# A nanobody against a VRR-NUC domain protein

The target was a VRR-NUC domain-containing protein from *Amycolatopsis alkalitolerans*, possibly represented here by a single domain.

Target sequence: MQVEVRTAAAELGIRCFHPHESRRDMPGWPDLVLFGRGGLIFRELKSTAGRVSRDQQLVGAELARAGADWAVWRPKDWLDGRIHRELNQLARVNKITH

The binder was a nanobody of 118 residues, numbered here sequentially rather than by an antibody scheme.

Starting sequence: QVQLVETGGGLVQPGGSLKLSCAASGSTSSIYVIGWYRQAPGKQRELVATMSKSGMTYSEDSVKGRFTISRDNAKNTVYLQMNSLKPEDTAVYYCNALTIRRGGGDYWGQGTQVTVSS

Here is the predicted structure of the unmutated complex.
Amino acid sequence: MQVEVRTAAAELGIRCFHPHESRRDMPGWPDLVLFGRGGLIFRELKSTAGRVSRDQQLVGAELARAGADWAVWRPKDWLDGRIHRELNQLARVNKITH
Amino acid sequence: QVQLVETGGGLVQPGGSLKLSCAASGSTSSIYVIGWYRQAPGKQRELVATMSKSGMTYSEDSVKGRFTISRDNAKNTVYLQMNSLKPEDTAVYYCNALTIRRGGGDYWGQGTQVTVSS
Repeated sequence: MQVEVRTAAAELGIRCFHPHESRRDMPGWPDLVLFGRGGLIFRELKSTAGRVSRDQQLVGAELARAGADWAVWRPKDWLDGRIHRELNQLARVNKITH
Repeated sequence: QVQLVETGGGLVQPGGSLKLSCAASGSTSSIYVIGWYRQAPGKQRELVATMSKSGMTYSEDSVKGRFTISRDNAKNTVYLQMNSLKPEDTAVYYCNALTIRRGGGDYWGQGTQVTVSS
């Protein structure tokens, strides 16, 4: 999933940062930071059954309190189009509304 | 840029089987998720089963164990094998493809009717 997400982001011109050693620097830091002209998001990647750790929940809550868009992505979110919609929002540039 | 054509729908008795096909053409290398949705009369369209380019699959709980999504990359075709069909599976089945393109690429086929009745 991560490889596919990062590939899709690159194709859409979205900058995607994946910290190599986030567990050593800040336990619970999210797996991905993604941004483009349509915004900035923080995403924790989990397997279908994977649990969000306490450190991840705490960092996520602090990011949310600071006004950041933090959430979890699971394989279902790739397969049902949620991630596609979120990436397209980040890539959005001045949509024509008329 | 992507055209999707479904075939294989029809009338079948409860407990029967059908295999749906979705032939994709056009910019098919850009498809990263392809699969099936369905819409029964008076109901919202719902996800049935999807497959990623890497082969990951997802299916709705109501069809798990009965429906299997597969593909033939040489033919640019995805299949839905439907076994143990029930009257509640009666719907128009749509092929859907998600592409990696700026502005979003969400493509739909015309749909194929599946009717399960005795």

The site was largely helical, joining the target's Glu4 to Leu12 stretch with another running from Pro75 to Asn88. No binder was made or assayed; all structures and binding effects were computed. Each mutant was built on the best design so far, called the reference, and compared with it. All mutations were in the binder.

## The helical face and its edge

The first mutant carried p.Ile100Phe in CDR3, where isoleucine had rested against the target's Ala8 and Glu11. The predicted consequence for complex formation was a gain, and this mutant became the reference. Phenylalanine left Glu11 and lay against Ala8, Leu12, Trp78, His84 and Leu87. Its broad ring probably suited this mostly nonpolar pocket well enough to outweigh a lost hydrogen bond from the binder's Arg102 to the target's Leu12 backbone.

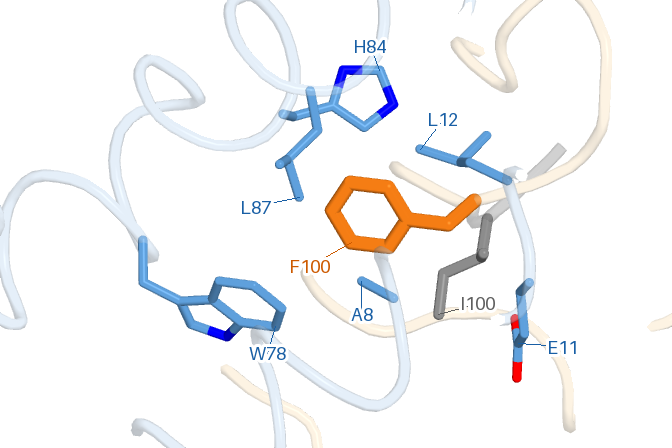
The p.Ile100Phe site, with the old side chain gray, the new one orange, and target residues including Ala8, Trp78 and His84 blue. Here and below, any dashes link polar atoms that lie close in one sampled model; the text goes by what most predictions agree on, which may be fewer bonds.

In CDR2, p.Tyr58Lys replaced a ring that leaned on the target's Lys76 and Leu79. Predicted binding stayed level, and the reference was retained. Lysine kept both contacts and formed a salt bridge with the target's Asp80, while the binder's Arg102 regained its bond to Leu12. The charge pair may only have compensated for the missing ring.

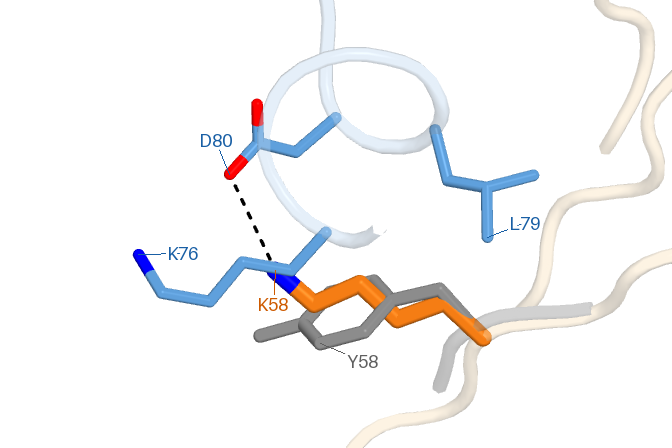
Mutation p.Tyr58Lys beside the target's Lys76, Leu79 and Asp80.

The next mutant combined p.Tyr58Trp, at the same Lys76 and Leu79 contact, with p.Gly103Trp, where glycine had no lasting partner. The pair appeared to leave modelled affinity far lower and was discarded. Trp58 kept the old contacts, Trp103 reached the target's Val93, and the binder's Thr50 settled against Leu79. These additions did not explain the loss, although replacing glycine might have strained CDR3.

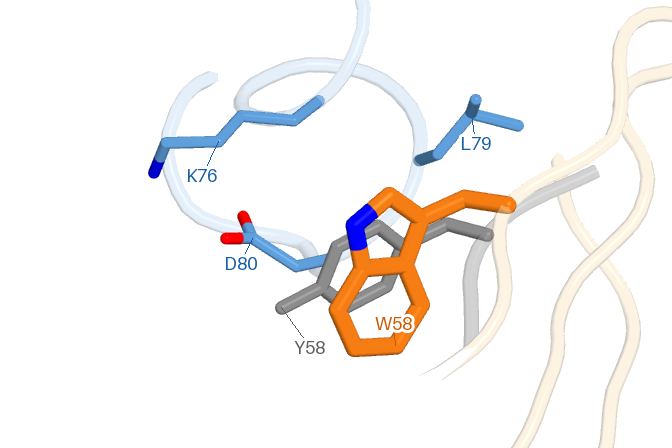
Mutation p.Tyr58Trp beside the target's Lys76, Leu79 and Asp80.

With p.Phe100Leu, the ring spanning the pocket from Ala8 to Leu87 gave way to a branched side chain. Against the reference, this lost heavily on predicted binding. Leucine touched only the target's Ala8 and Glu11, as isoleucine had. Hydrophobicity alone was evidently insufficient, and the pocket seemed to need a ring's reach and shape.

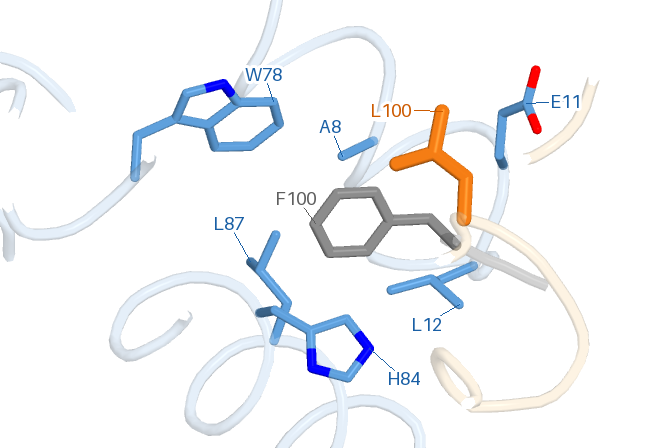
Mutation p.Phe100Leu among the target's Ala8, Glu11, Leu12, Trp78, His84 and Leu87.

Mutations p.Thr57Tyr and p.Leu98Tyr altered a residue that grazed the target's Leu79 and another that lay against its His84. The computed effect on complex formation was a large loss, and neither was kept. Tyr57 remained peripheral, while Tyr98 added a contact with the target's Gly81. Crowding near His84 was plausible, but the two mutations could not be separated.

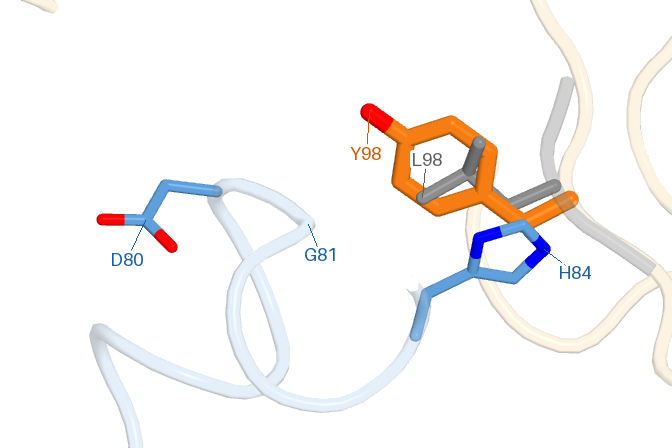
Mutation p.Leu98Tyr near the target's Asp80, Gly81 and His84.

Next, p.Tyr58Lys, at the target's Lys76 and Leu79, was paired with p.Phe100Tyr in the pocket. Predicted binding rose, and both mutations entered the reference. Lys58 again bridged to the target's Asp80, and Tyr100 preserved all of phenylalanine's packing. Since lysine alone had tied, the benefit probably came from tyrosine's polar hydroxyl or from the combination.

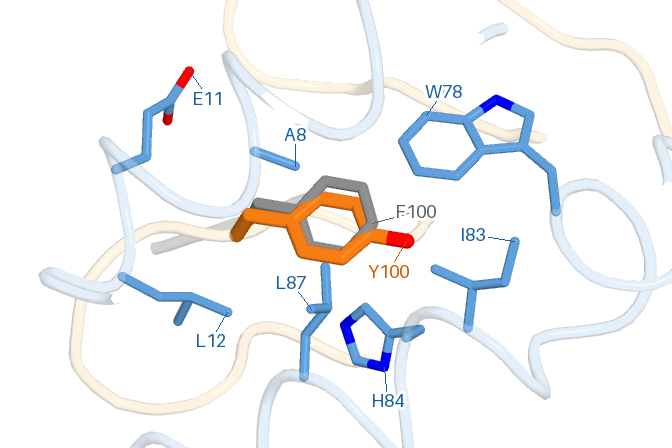
Mutation p.Phe100Tyr among the target's Ala8, Leu12, Trp78, His84 and Leu87.

## The rim around Glu11 and His84

In CDR3, p.Arg102Gly and p.Asp106Glu changed residues that only brushed the target's Glu11 and His84, respectively. They seemed to leave predicted affinity where it was, so the reference stood. Both replacements were equally marginal, suggesting that neither side chain bore much load.

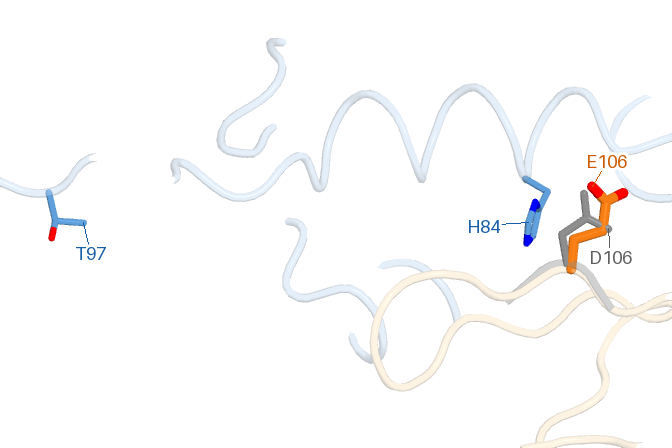
Mutation p.Asp106Glu near the target's His84 and Thr97.

Another mutant joined p.Asp106Glu, at the fringe of His84, to p.Tyr32Asn in CDR1. That tyrosine had hydrogen-bonded to the target's Glu11 and packed against both Glu11 and Trp78. The pair likely tied with the reference on modelled binding and was not adopted. Asn32 kept only the Trp78 contact and Glu106 stayed marginal, so the bond to Glu11 appeared dispensable.

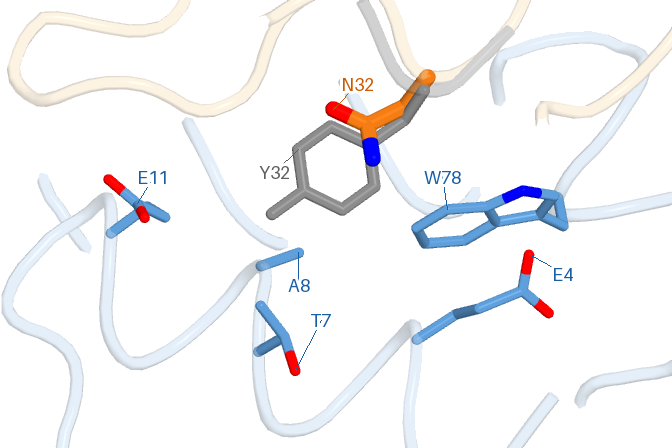
Mutation p.Tyr32Asn near the target's Glu11 and Trp78.

Then p.Asp106Glu was examined alone, again lengthening an acid that skimmed the target's His84. It made no predicted difference to complex formation and was set aside. Glutamate found no firmer contact, which suggested that it had been a bystander in both preceding pairs.

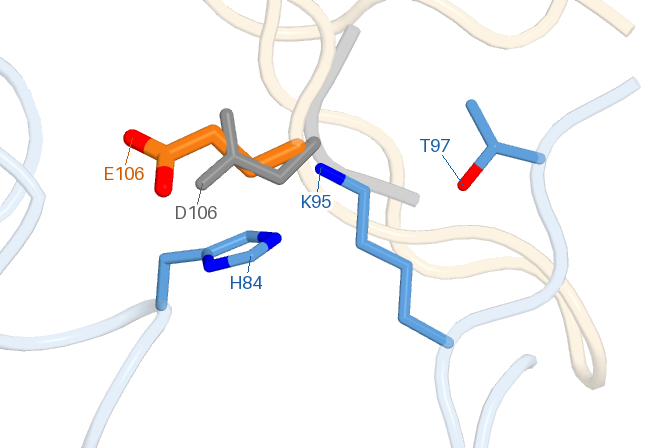
Mutation p.Asp106Glu with the target's His84, Lys95 and Thr97.

## CDR2 and the pocket

Mutation p.Ser52Pro, at a serine lightly touching the target's Glu4, Trp78 and Leu79, came with p.Tyr100Phe in the pocket. Predicted binding dropped steeply, and the mutant was rejected. No reliable bound arrangement emerged, so new contacts could not be assigned. Phenylalanine had fitted earlier, which cast suspicion on proline, whose ring restricts the backbone and removes its amide hydrogen.

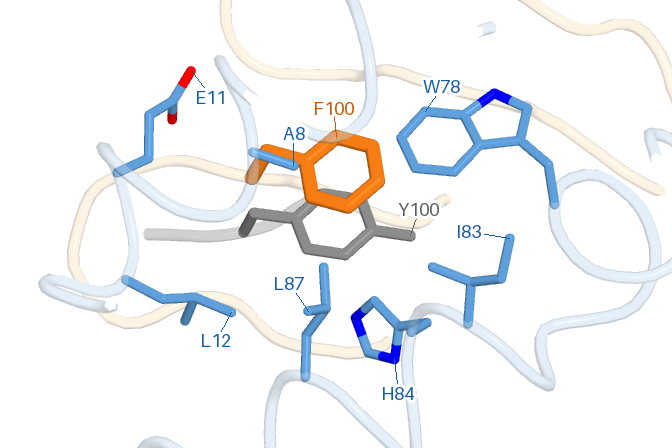
Mutation p.Tyr100Phe, with the mutant laid onto the earlier design's pose, among the target's Ala8, Leu12, Trp78, His84 and Leu87.

The pair p.Thr57Met and p.Lys58Tyr replaced a threonine at the margin of the target's Leu79 and the lysine bridging to its Asp80. Modelled affinity appeared unchanged, as did the choice of reference. Met57 stayed marginal, Tyr58 packed against Lys76 and Leu79, and the binder's Ser54 gained a hydrogen bond to the target's Glu4. The salt bridge thus seemed optional.

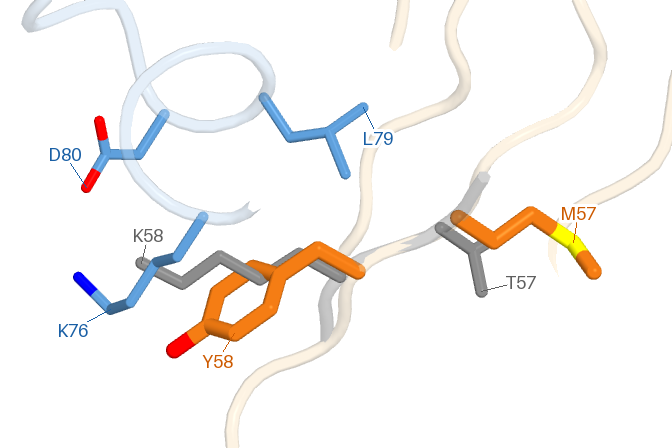
Mutations p.Thr57Met and p.Lys58Tyr near the target's Lys76, Leu79 and Asp80.

## CDR1 and CDR3 around Trp78

Mutation p.Tyr32Leu removed the tyrosine that bonded to the target's Glu11 and lay against Trp78. It lost badly to the reference on predicted binding. Leu32 kept the Trp78 contact, but the binder's Tyr100 shifted toward Glu11, losing Leu12, Trp78 and His84. Asparagine had forfeited the same hydrogen bond without penalty, so disturbance of the neighbouring ring was the likelier cause.

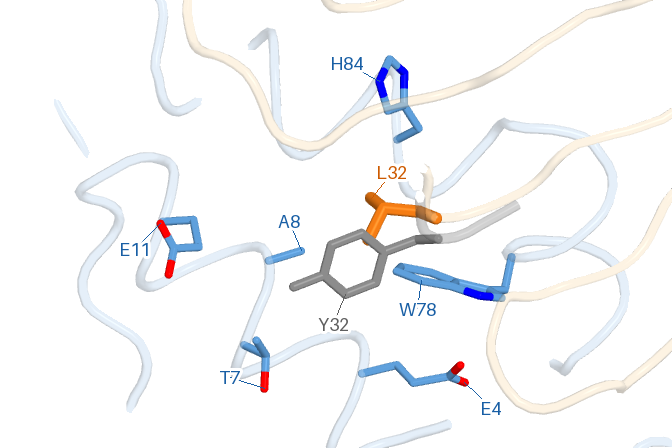
Mutation p.Tyr32Leu near the target's Glu11, Trp78 and His84.

Mutation p.Val33Leu, at a valine seated on the target's Trp78 and Leu79, accompanied p.Tyr100Met in the pocket. The computed result for complex formation was a large loss, and both were dropped. Leu33 touched Leu79, Asp80 and His84, while Met100 kept most pocket contacts, but neither reached Trp78. The binder's Lys58 lost its salt bridge, and the backbones of Thr99 and Gly105 lost their bonds to His84. Despite a few new contacts elsewhere, either mutation might have unseated the binder.

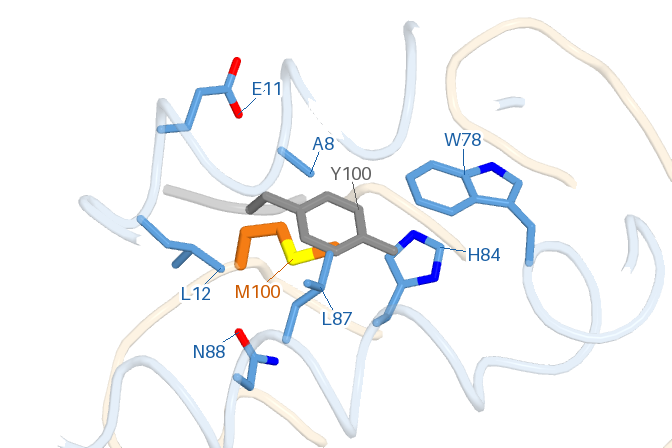
Mutation p.Tyr100Met among the target's Ala8, Leu12, Trp78, His84 and Leu87.

Then p.Tyr32Asn, at the Glu11 and Trp78 contact, was combined with p.Arg102Gly, where arginine grazed Glu11. Predicted binding rose, making this mutant the reference. Asn32 hardly met Trp78 and Gly102 had no steady partner, but the binder's Gly104 backbone gained hydrogen bonds to the target's His84 and Asn88. Each mutation had only tied alongside p.Asp106Glu, so together they may have let CDR3 settle closer to the helix.

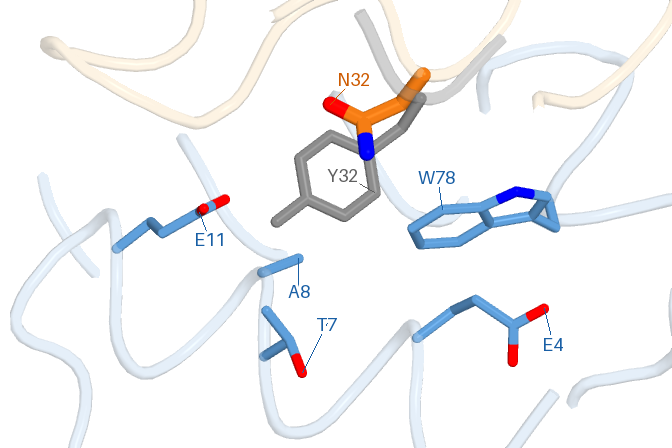
Mutation p.Tyr32Asn with the target's Ala8, Glu11 and Trp78.

## From Glu4 across to His84

Mutation p.Ser54Thr added a methyl group to a CDR2 residue in slight contact with the target's Glu4. It seemed to leave predicted affinity where it was and was not retained. Threonine engaged Glu4 no more closely, probably because this position lay at the edge of the interface.

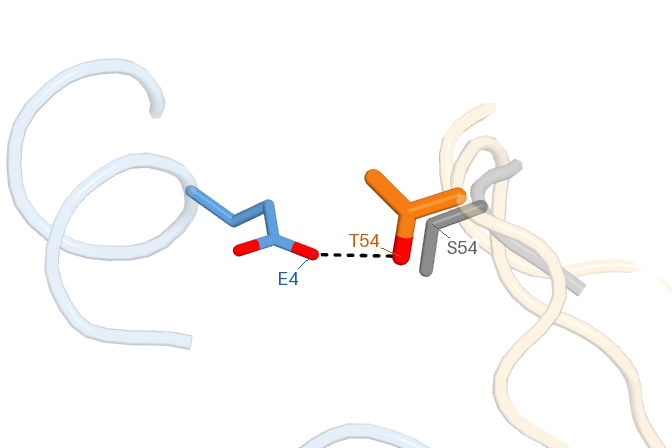
Mutation p.Ser54Thr beside the target's Glu4.

Mutations p.Val33Phe and p.Leu98Thr altered the side chains resting on the target's Trp78 and Leu79 and on its His84, respectively. Against the reference, they lost heavily on modelled binding. The complex could not be placed with confidence. Excess bulk at 33 or reduced packing at 98 were both possible explanations.

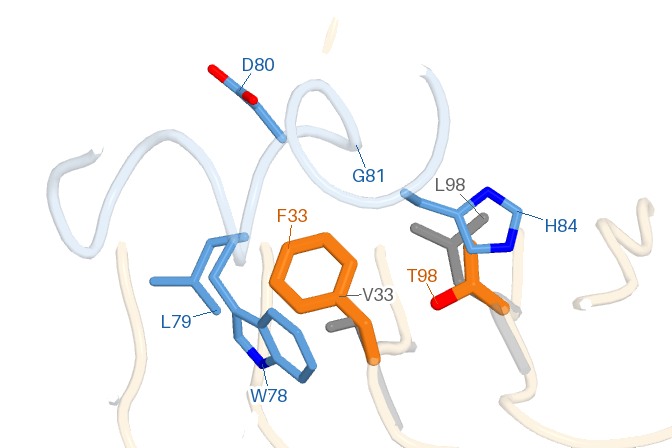
Mutations p.Val33Phe and p.Leu98Thr, with the mutant laid onto the earlier design's pose, near the target's Trp78, Leu79 and His84.

Mutation p.Met51Val, at a residue just touching the target's Leu79, came with p.Tyr100His. Tyrosine in this reference both filled the pocket and hydrogen-bonded to the target's His84 backbone. The predicted consequence for complex formation was a large loss, and the reference remained. Val51 stayed peripheral, while His100 lacked that bond and the Trp78 and Leu87 contacts. The binder's Thr99 and Gly104 also lost their backbone bonds to the target, although Asp106 gained a bond to the target's Thr97. The smaller, more polar ring probably filled the pocket poorly, but a contribution from valine could not be excluded.

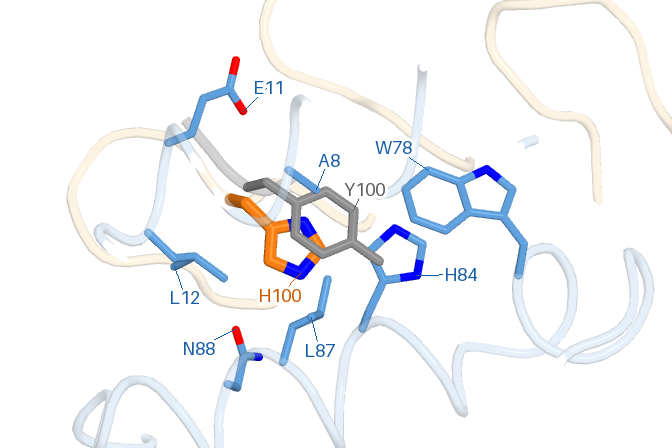
Mutation p.Tyr100His among the target's Ala8, Leu12, Trp78, His84 and Leu87.

## The interface as a whole

The best design carried p.Tyr32Asn, p.Tyr58Lys, p.Ile100Tyr and p.Arg102Gly. Its interface was modelled with confidence, and its predicted binding far exceeded that of the starting nanobody.

Final sequence: QVQLVETGGGLVQPGGSLKLSCAASGSTSSINVIGWYRQAPGKQRELVATMSKSGMTKSEDSVKGRFTISRDNAKNTVYLQMNSLKPEDTAVYYCNALTYRGGGGDYWGQGTQVTVSS

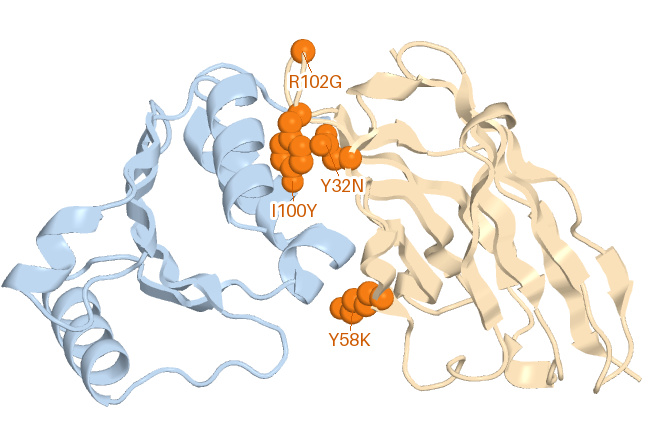
The whole final complex, with the target pale blue, the binder pale orange, and side chains that differ from the start as orange spheres.

The predictions favored, above all, a large aromatic residue at binder position 100, tyrosine or phenylalanine, spanning the target's Ala8, Leu12, Trp78, His84 and Leu87. Around it, the CDR3 backbone at 99, 104 and 105 bonded to the target's His84, with 104 also reaching Asn88, while Arg101 paired with Glu11. This arrangement was favored with a small polar asparagine at 32 and glycine at 102 together.

The binder's Val33, Met56 and Leu98 supplied nonpolar packing on the target's Trp78, Leu79 and His84, and Tyr37 and Thr50 bonded to the backbones of Asp80 and Leu79. Position 58 accepted lysine or tyrosine, and conservative changes at 54 and 106 mattered little.

The predictions argued against leucine at 32 and small aliphatic residues at 100. On the weaker evidence of paired mutations, they also discouraged methionine or histidine at 100, larger residues at 33, replacement of Leu98, proline at 52, and tryptophans at 58 and 103.